# Tuning a minibinder against a DGQHR domain-containing protein

The target is a DGQHR domain-containing protein, possibly a single domain of it. Its binding site combines helices rich in hydrophobic side chains, a tryptophan on a strand, and loops bearing charged residues.

Target sequence: MKKCEISIPAIKISQGKTNLYTFSMSADELWNICEINEKTEDKDDGYQRALSNSRATDIKRYIIKGNAIAPAIIISFKKDKAKFDEKTQLLTIENIPDAGWVIDGQHRLRGADLASAEDMDIQLPVVAFLDLSLEEQIQQFVTINREAKGVPTSLYYDLLKQLPVKSSTDIAKEKAAAIADVLRKDPESPFYERIVVVTSPKKGEISLNNFVRKVYPLVADEKGLFSTYSQKEVTLIIDNYYKALKSVYPNEFSLSKKRFFQTLGFGAMMNALYPVFSLVLKQEQAFRVKDIEKVLDKVSDFSFSDWDRVGTGTQAEKQAGRDFETTLKAAWSDKHSQEGSLRLS

The starting minibinder, 90 residues long: MSLEELLLRLKRAYENNDADDFLEVALKLISIDDPRVEALMFFAIILARGGTVEDFKELLRKYGVEDYHSEFLREVDEDPEYYEEFFGPS

Co-folded model of the target and the binder:
Amino acid sequence: MKKCEISIPAIKISQGKTNLYTFSMSADELWNICEINEKTEDKDDGYQRALSNSRATDIKRYIIKGNAIAPAIIISFKKDKAKFDEKTQLLTIENIPDAGWVIDGQHRLRGADLASAEDMDIQLPVVAFLDLSLEEQIQQFVTINREAKGVPTSLYYDLLKQLPVKSSTDIAKEKAAAIADVLRKDPESPFYERIVVVTSPKKGEISLNNFVRKVYPLVADEKGLFSTYSQKEVTLIIDNYYKALKSVYPNEFSLSKKRFFQTLGFGAMMNALYPVFSLVLKQEQAFRVKDIEKVLDKVSDFSFSDWDRVGTGTQAEKQAGRDFETTLKAAWSDKHSQEGSLRLS
Amino acid sequence: MSLEELLLRLKRAYENNDADDFLEVALKLISIDDPRVEALMFFAIILARGGTVEDFKELLRKYGVEDYHSEFLREVDEDPEYYEEFFGPS
Repeated sequence: MKKCEISIPAIKISQGKTNLYTFSMSADELWNICEINEKTEDKDDGYQRALSNSRATDIKRYIIKGNAIAPAIIISFKKDKAKFDEKTQLLTIENIPDAGWVIDGQHRLRGADLASAEDMDIQLPVVAFLDLSLEEQIQQFVTINREAKGVPTSLYYDLLKQLPVKSSTDIAKEKAAAIADVLRKDPESPFYERIVVVTSPKKGEISLNNFVRKVYPLVADEKGLFSTYSQKEVTLIIDNYYKALKSVYPNEFSLSKKRFFQTLGFGAMMNALYPVFSLVLKQEQAFRVKDIEKVLDKVSDFSFSDWDRVGTGTQAEKQAGRDFETTLKAAWSDKHSQEGSLRLS
Repeated sequence: MSLEELLLRLKRAYENNDADDFLEVALKLISIDDPRVEALMFFAIILARGGTVEDFKELLRKYGVEDYHSEFLREVDEDPEYYEEFFGPS
């Protein structure tokens, strides 16, 4: 029977500003409430190596033979997932799968849980911290697990403590987010309700982070290709661009495709935006929907079917965008090269 | 979540100045307890800052941890352009 909370006797140990809580807990219960690396399975996609369960299996066998595990499992409970009552001396823990992080003893805990699955469930000694910040949790993990290996804690502090304060980059990202907010809320925009802020995007949606990733470099002060345009002007540029894409390529906006709201299609078309912008300004001296349509009409027969096979990621977006850009430039280069002469006089 | 997805999430959190998500992903990566994974994390952070492969190597030398992270150090030396492209600024 699974309870909503687990209440156990604990001893509070004060060390200056830090409180530790020591108690015992069955391996099965402890495993079920701790977040442990669940993505260590044997899939290899170029950056990941399969993690071995051999160490945990050895510990399981050690336990099944009747041997003791004396070193404590060290846990950090997430905010509000455990509380200690001074009057009763009980620690009350939410019985959920990720109530706490294992700072030390991951393999001992996994081995003990494997033994419990073979009917040898043991009580484990536990030392827990409550309400540590993420920085404090990293500090405890590194201090316990890396100092003995000669990896100094200061490395992690220096690298992880200083988040970037890139004021120009932050401003550009704020501009991009504001542009996204206008477009996603405008019923007349192709982006209406298609940029999602909190959840993973569904088919036909893009994440706010992905929108910002593609737009902020364009609006960055001094470096951005649209840096001389206001936020409102860039909003109209992107909106007009997508309206023209919808007009010229209506089948790609169908409910079954929604191509330019997929990560690849959005990324590719944003990569092509400035080349399109430059060409339309050269031809029409404006960037209204009709002006863009006139330019794109020469490549209205461009096939996007190959984009289903290009894959994902930055290189795929670059290649797809270059393919569109190259086709567009070729369609207009033939017209202008046929004029036959450079007009200098 | 794959290692690649975690590293991309780490980079995005850094670029978006999302301190809580950055530290959460960093904790997940450190808790894997694998010297190669930690080196990948350091590399991703340095490149997100606009650093280079040499800045990463200098970090490892500064803290005397080249031997501990030697597996990834060899991988970077064999194909530095691959890793710079994957983890470079968006």

All structures and binding outcomes here come from computation, and none is measured. Each variant is made from the parent, meaning the best design so far, and compared with it.

## L23N+I30R+S31E

What happens when helix 2 becomes more polar? The variant is far inferior by the score and cannot be placed reliably. In the parent, L23 rests on target L134, E135 and I138, while I30 and S31 meet target F141. Polar and charged groups probably suit this largely greasy surface poorly.

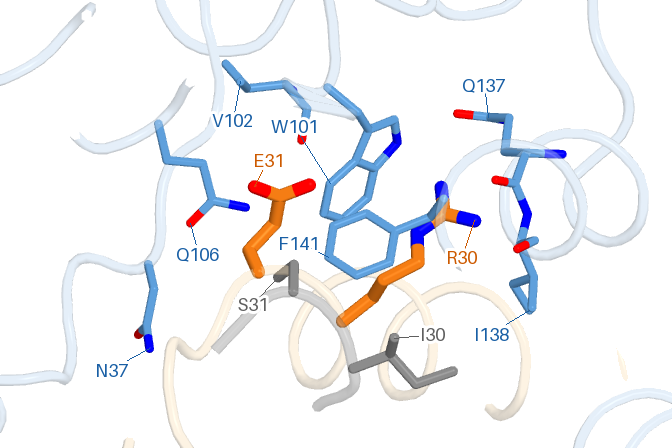
I30R+S31E overlaid on the parent's pose near target W101, I138 and F141, with old side chains gray, new ones orange and target residues blue. Dashes in these pictures mark polar contacts in a single prediction; the text counts only contacts that most of the models share.

## I45F+H69Y

How do larger rings in helices 3 and 5 fare? They are superior by the score, and both carry forward. Binder I45 only grazes target L159 and L160, whereas F45 packs against L159 and Q162. Binder Y69 brushes target V151, L155 and Y156, where histidine has no lasting contact. Extra reach may explain the gain, though neither mutation is tested alone.

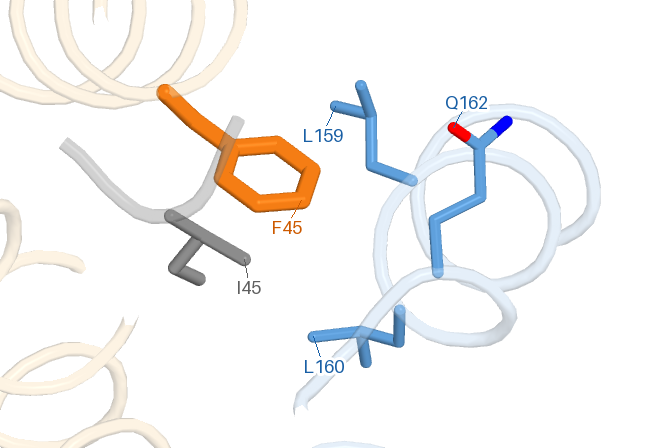
I45F beside target L159, L160 and Q162.

## A19N+E38H

What do an amide at binder position 19 and a histidine at 38 bring? The result is inferior by the score, so the parent stays. Binder H38 keeps the hydrogen bond to target Y156 but loses the salt bridge to R146, as expected of a mostly neutral side chain. Binder N19 bonds to the backbone of target P164, giving up alanine's backbone bond with K166. Either loss could matter.

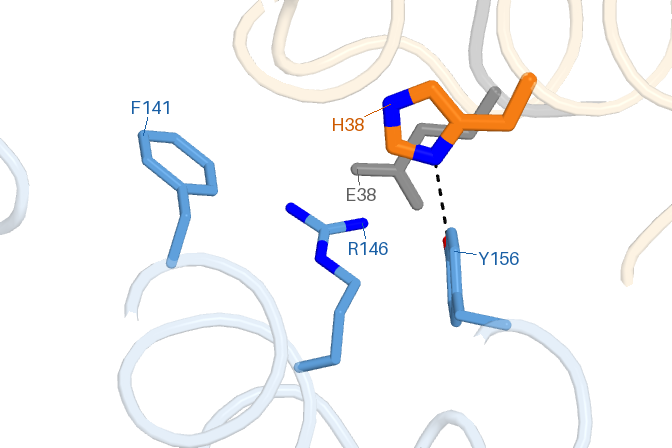
Binder E38H with target F141, R146 and Y156.

## L3N+L27I+L40K

What follows from replacing these leucines? This variant is superior by the score and becomes the parent. Where binder L3 skims target Y47, N3 lies against K39 and T40 and hydrogen-bonds to the T40 backbone, a natural role for an amide beside a loop. Binder I27 retains target W101, Q137 and I138 and adds L134. Binder K40, like the leucine it replaces, makes no steady contact, so the other mutations seem likelier contributors.

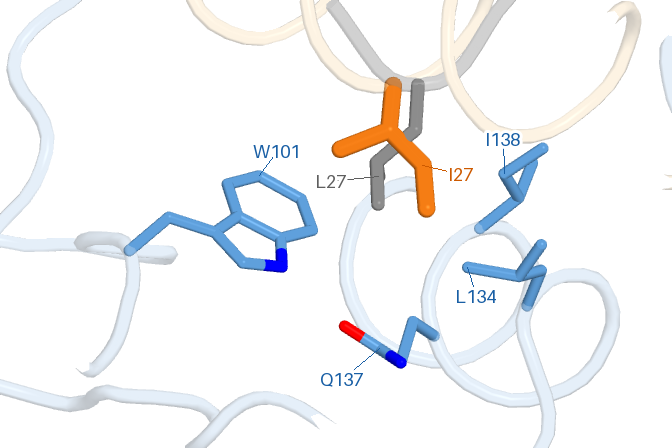
L27I among target W101, L134, Q137 and I138.

## D20L+I32V

How does helix 2 respond to losing an acid and shortening an isoleucine? By the score it is far inferior. Binder position 20 hardly reaches target L134 either way. Binder I32 packs on target N37, E38 and K39, but V32 merely brushes Q48. The binder shifts and its K28 loses the salt bridge to target E35, suggesting that I32 helps seat the helix.

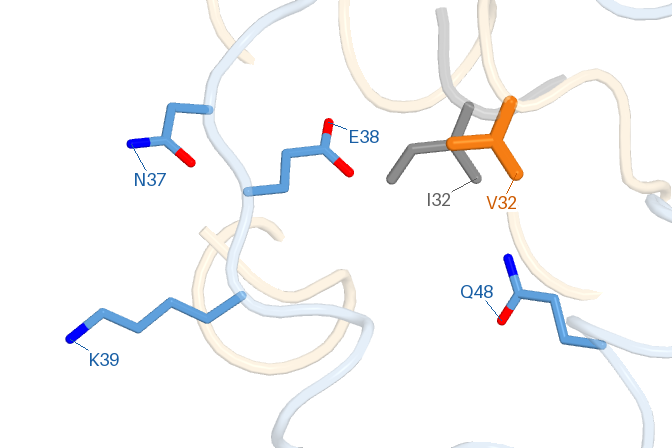
I32V with target N37, E38, K39 and Q48.

## D20Y+L23I

What about a tyrosine at 20 and an isomer of leucine at 23? The pair is far inferior by the score, leaving no dependable pose. The parent's L23 fits against target L134, E135 and L163, while its D20 just grazes L134. Isoleucine's different branching or tyrosine's bulk could spoil that fit.

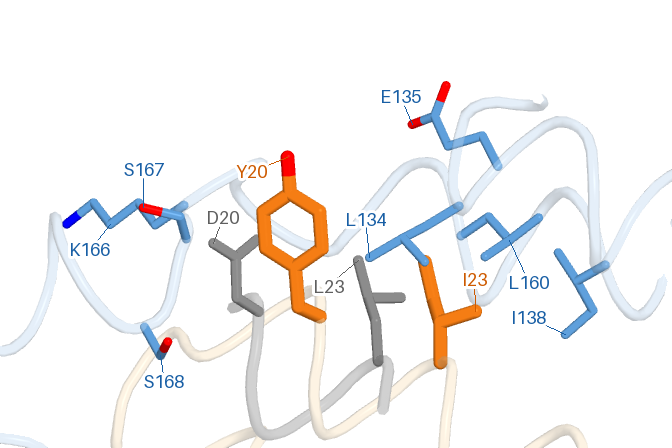
D20Y+L23I near target L134, E135, I138 and L160.

## D20E+K28R+E38A

What comes of two charge-preserving swaps and the removal of an acid? The design is far inferior by the score, and its placement is uncertain. Alanine cannot reproduce binder E38's bonds to target R146 and Y156. Arginine might also disturb binder K28's pairing with target E35, while binder D20 has little contact to lose.

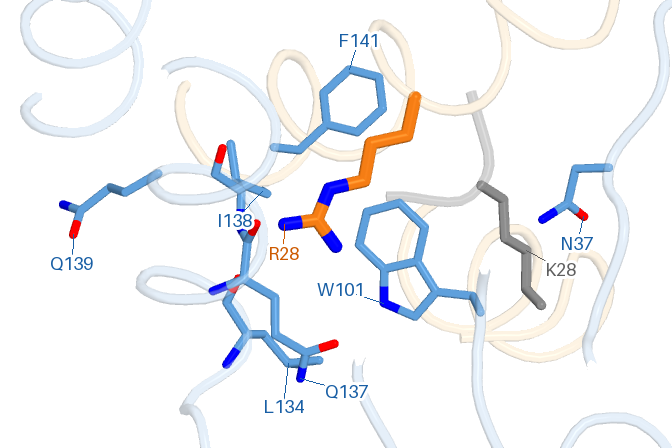
K28R overlaid on the parent's pose, with target N37, W101 and Q137.

## I32E+F42L

How does an acid at 32 combine with a smaller residue at 42? The combination is far inferior by the score. Binder E32 leaves the target's N37–K39 loop and only skims Q106 and H107. Binder F42 packs on target L155, Y156 and L159, whereas L42 scarcely reaches the leucines. Looser packing at both sites is the likely cost.

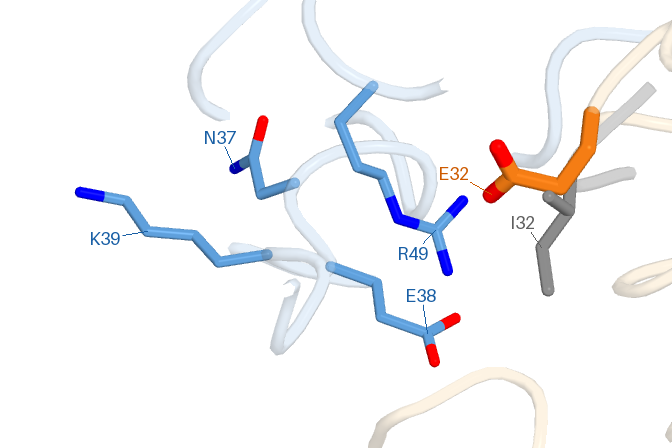
I32E near target N37, E38, K39 and R49.

## N3Q+F45N

What happens with a longer amide at 3 and a small one at 45? This variant is inferior by the score. Binder Q3 loses asparagine's hold on target K39 and T40, suggesting that length matters there. Binder N45 still meets target L159 but no longer Q162, and binder L59 also slips off L159.

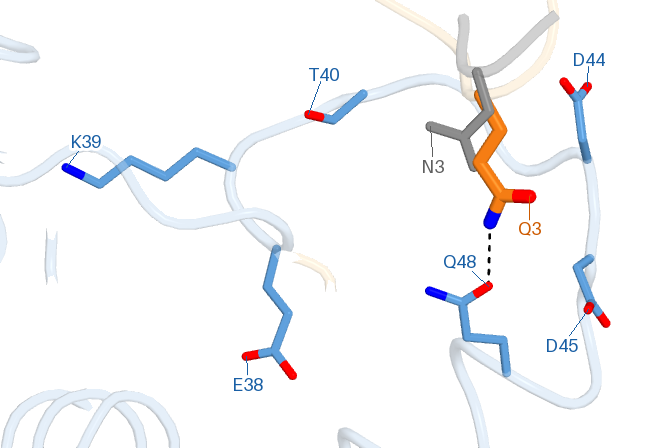
N3Q beside target E38, K39 and T40.

## A26V+E71K

What do a little added bulk and a charge reversal do? They prove superior by the score and join the parent. Binder V26 packs on target I138, which alanine barely reaches. Binder K71 forms a salt bridge with target D45, replacing glutamate's faint contact with Q48. Filling a hydrophobic gap and complementing an acidic loop may both help.

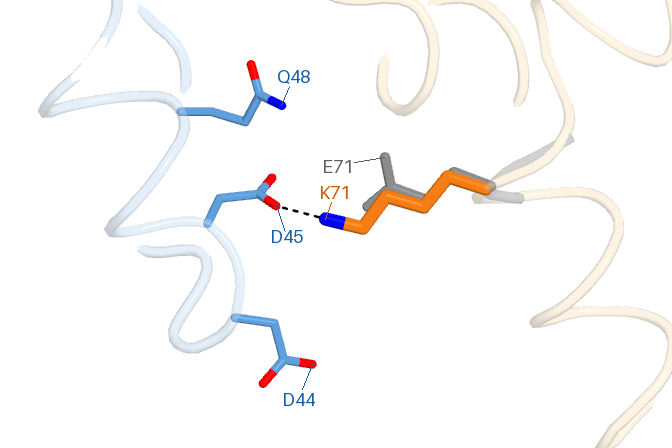
E71K with target D44, D45 and Q48.

## I27Q+K28D

How do a neighboring amide and acid fare in helix 2? They are far inferior by the score, with no trustworthy pose. The parent's I27 nestles among target W101, L134, Q137 and I138, and its K28 pairs with target E35. Glutamine probably weakens that packing, and aspartate would be expected to repel E35.

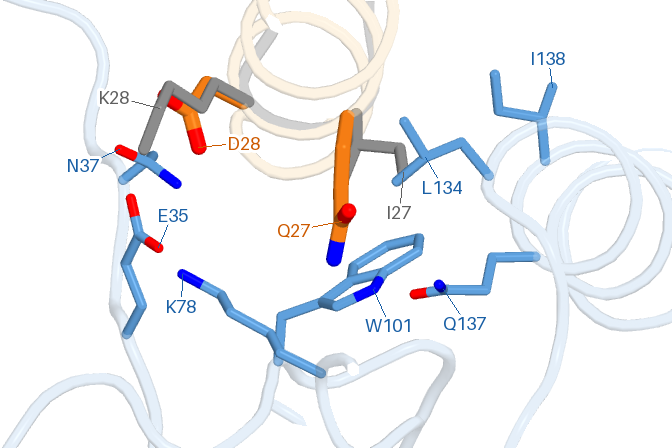
I27Q+K28D overlaid on the parent's pose near target E35, W101, L134 and I138.

## N3L+E38D+Y69F

What if leucine returns at 3 alongside two conservative swaps? The outcome is far inferior by the score, and no reliable complex emerges. Leucine cannot make binder N3's side-chain bonds to the backbone of target E38 and T40. Binder D38 may be too short to reach target R146 and Y156. Binder Y69, which rests on target V151, loses its hydroxyl. These effects cannot be separated.

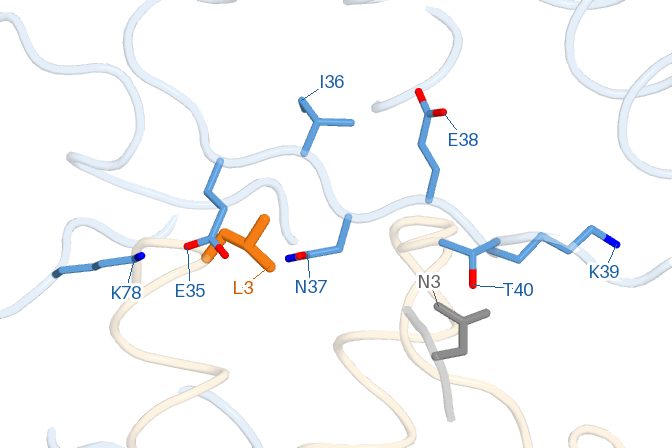
N3L overlaid on the parent's pose beside target E38, K39 and T40.

## R36Y+Y63M+K71S

What results from replacing two basic residues and a tyrosine? By the score, the variant is inferior. Binder Y36 and S71 give up the salt bridges to target D42 and D45, respectively. Binder M63 keeps much of tyrosine's packing but not its hydrogen bonds to target S154 and D158. The pose moves and binder N3 loosens its grip, so the cost may be spread widely.

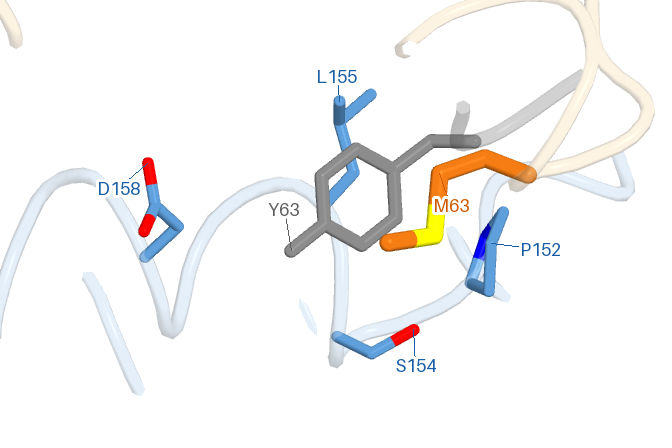
Y63M with target P152, S154, L155 and D158.

## L23F+V37S

How does a ring at 23 work with a serine at 37? It is far inferior by the score, which the contacts do not fully explain. Binder F23 keeps target L134, E135 and I138 and trades L163 for L160, while binder S37 loses only a light touch on target K39. The ring may displace other residues, since binder N17, E24 and M41 lose packing.

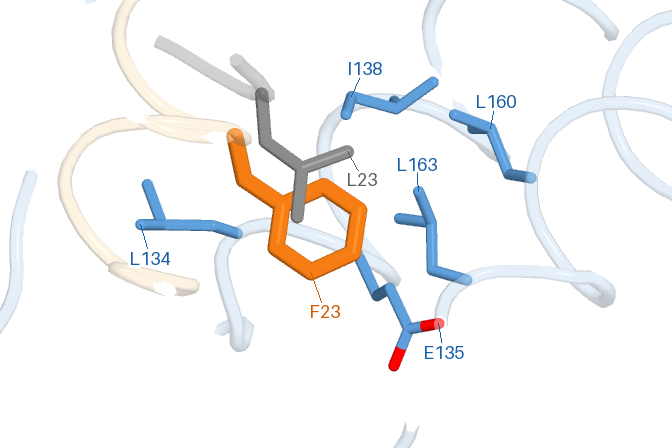
L23F among target L134, E135, I138, L160 and L163.

## F42L+F45L

What happens when leucines replace these phenylalanines in helix 3? The variant is far inferior by the score, and the parent stands. Both leucines touch target L159, but binder position 42 loses target L155 and Y156, and the binder shifts. F42L also loses packing alongside I32E, suggesting that this surface suits a broad ring, though the mutation is never isolated.

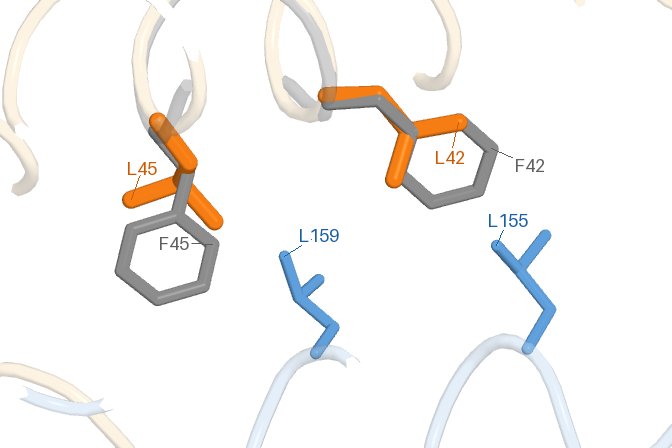
F42L+F45L near target L155 and L159, with the parent overlaid on the variant's pose.

## The design carrying L3N+A26V+L27I+L40K+I45F+H69Y+E71K

This is the best design overall, far superior to the start by the score, with a confidently predicted interface.

Its sequence: MSNEELLLRLKRAYENNDADDFLEVVIKLISIDDPRVEAKMFFAFILARGGTVEDFKELLRKYGVEDYYSKFLREVDEDPEYYEEFFGPS

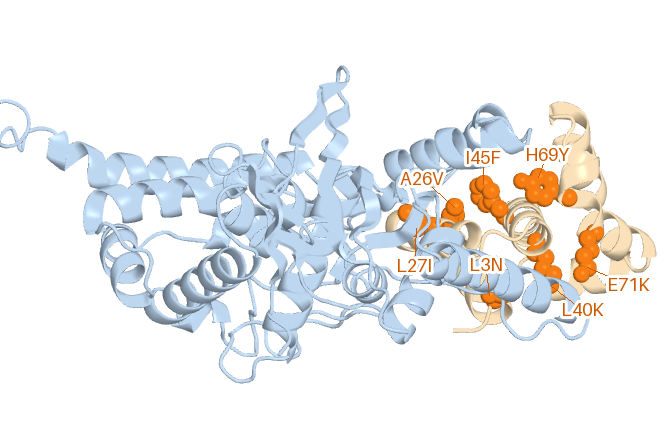
The whole final complex, with the target pale blue, the binder pale orange and side chains that differ from the start as orange spheres.

## What does this target want from a binder?

The predictions favor closely fitted hydrophobic side chains at the center. On binder helix 2, aliphatic L23, V26, I27 and I30 cover the target patch around W101, L134 and I138. On helix 3, aromatic F42 and F45 together cover target L155, Y156 and L159.

Around that core, they favor matched polar partners: binder K28 with target E35, binder D33 and E38 with target R146, and binder R36 and K71 with target D42 and D45. The target's N37–T40 loop suits a short amide at binder position 3 and isoleucine at 32, while binder Y63 offers both packing and hydrogen bonds around target S154 and D158.

The predictions disfavor polar residues in the core, smaller side chains at binder positions 42 and 45, and broken salt bridges. Even conservative mutations such as L23I, I32V and E38D appear in far inferior variants, so shape probably matters alongside chemistry. Because mutations always come in groups here, each single-position preference remains an inference.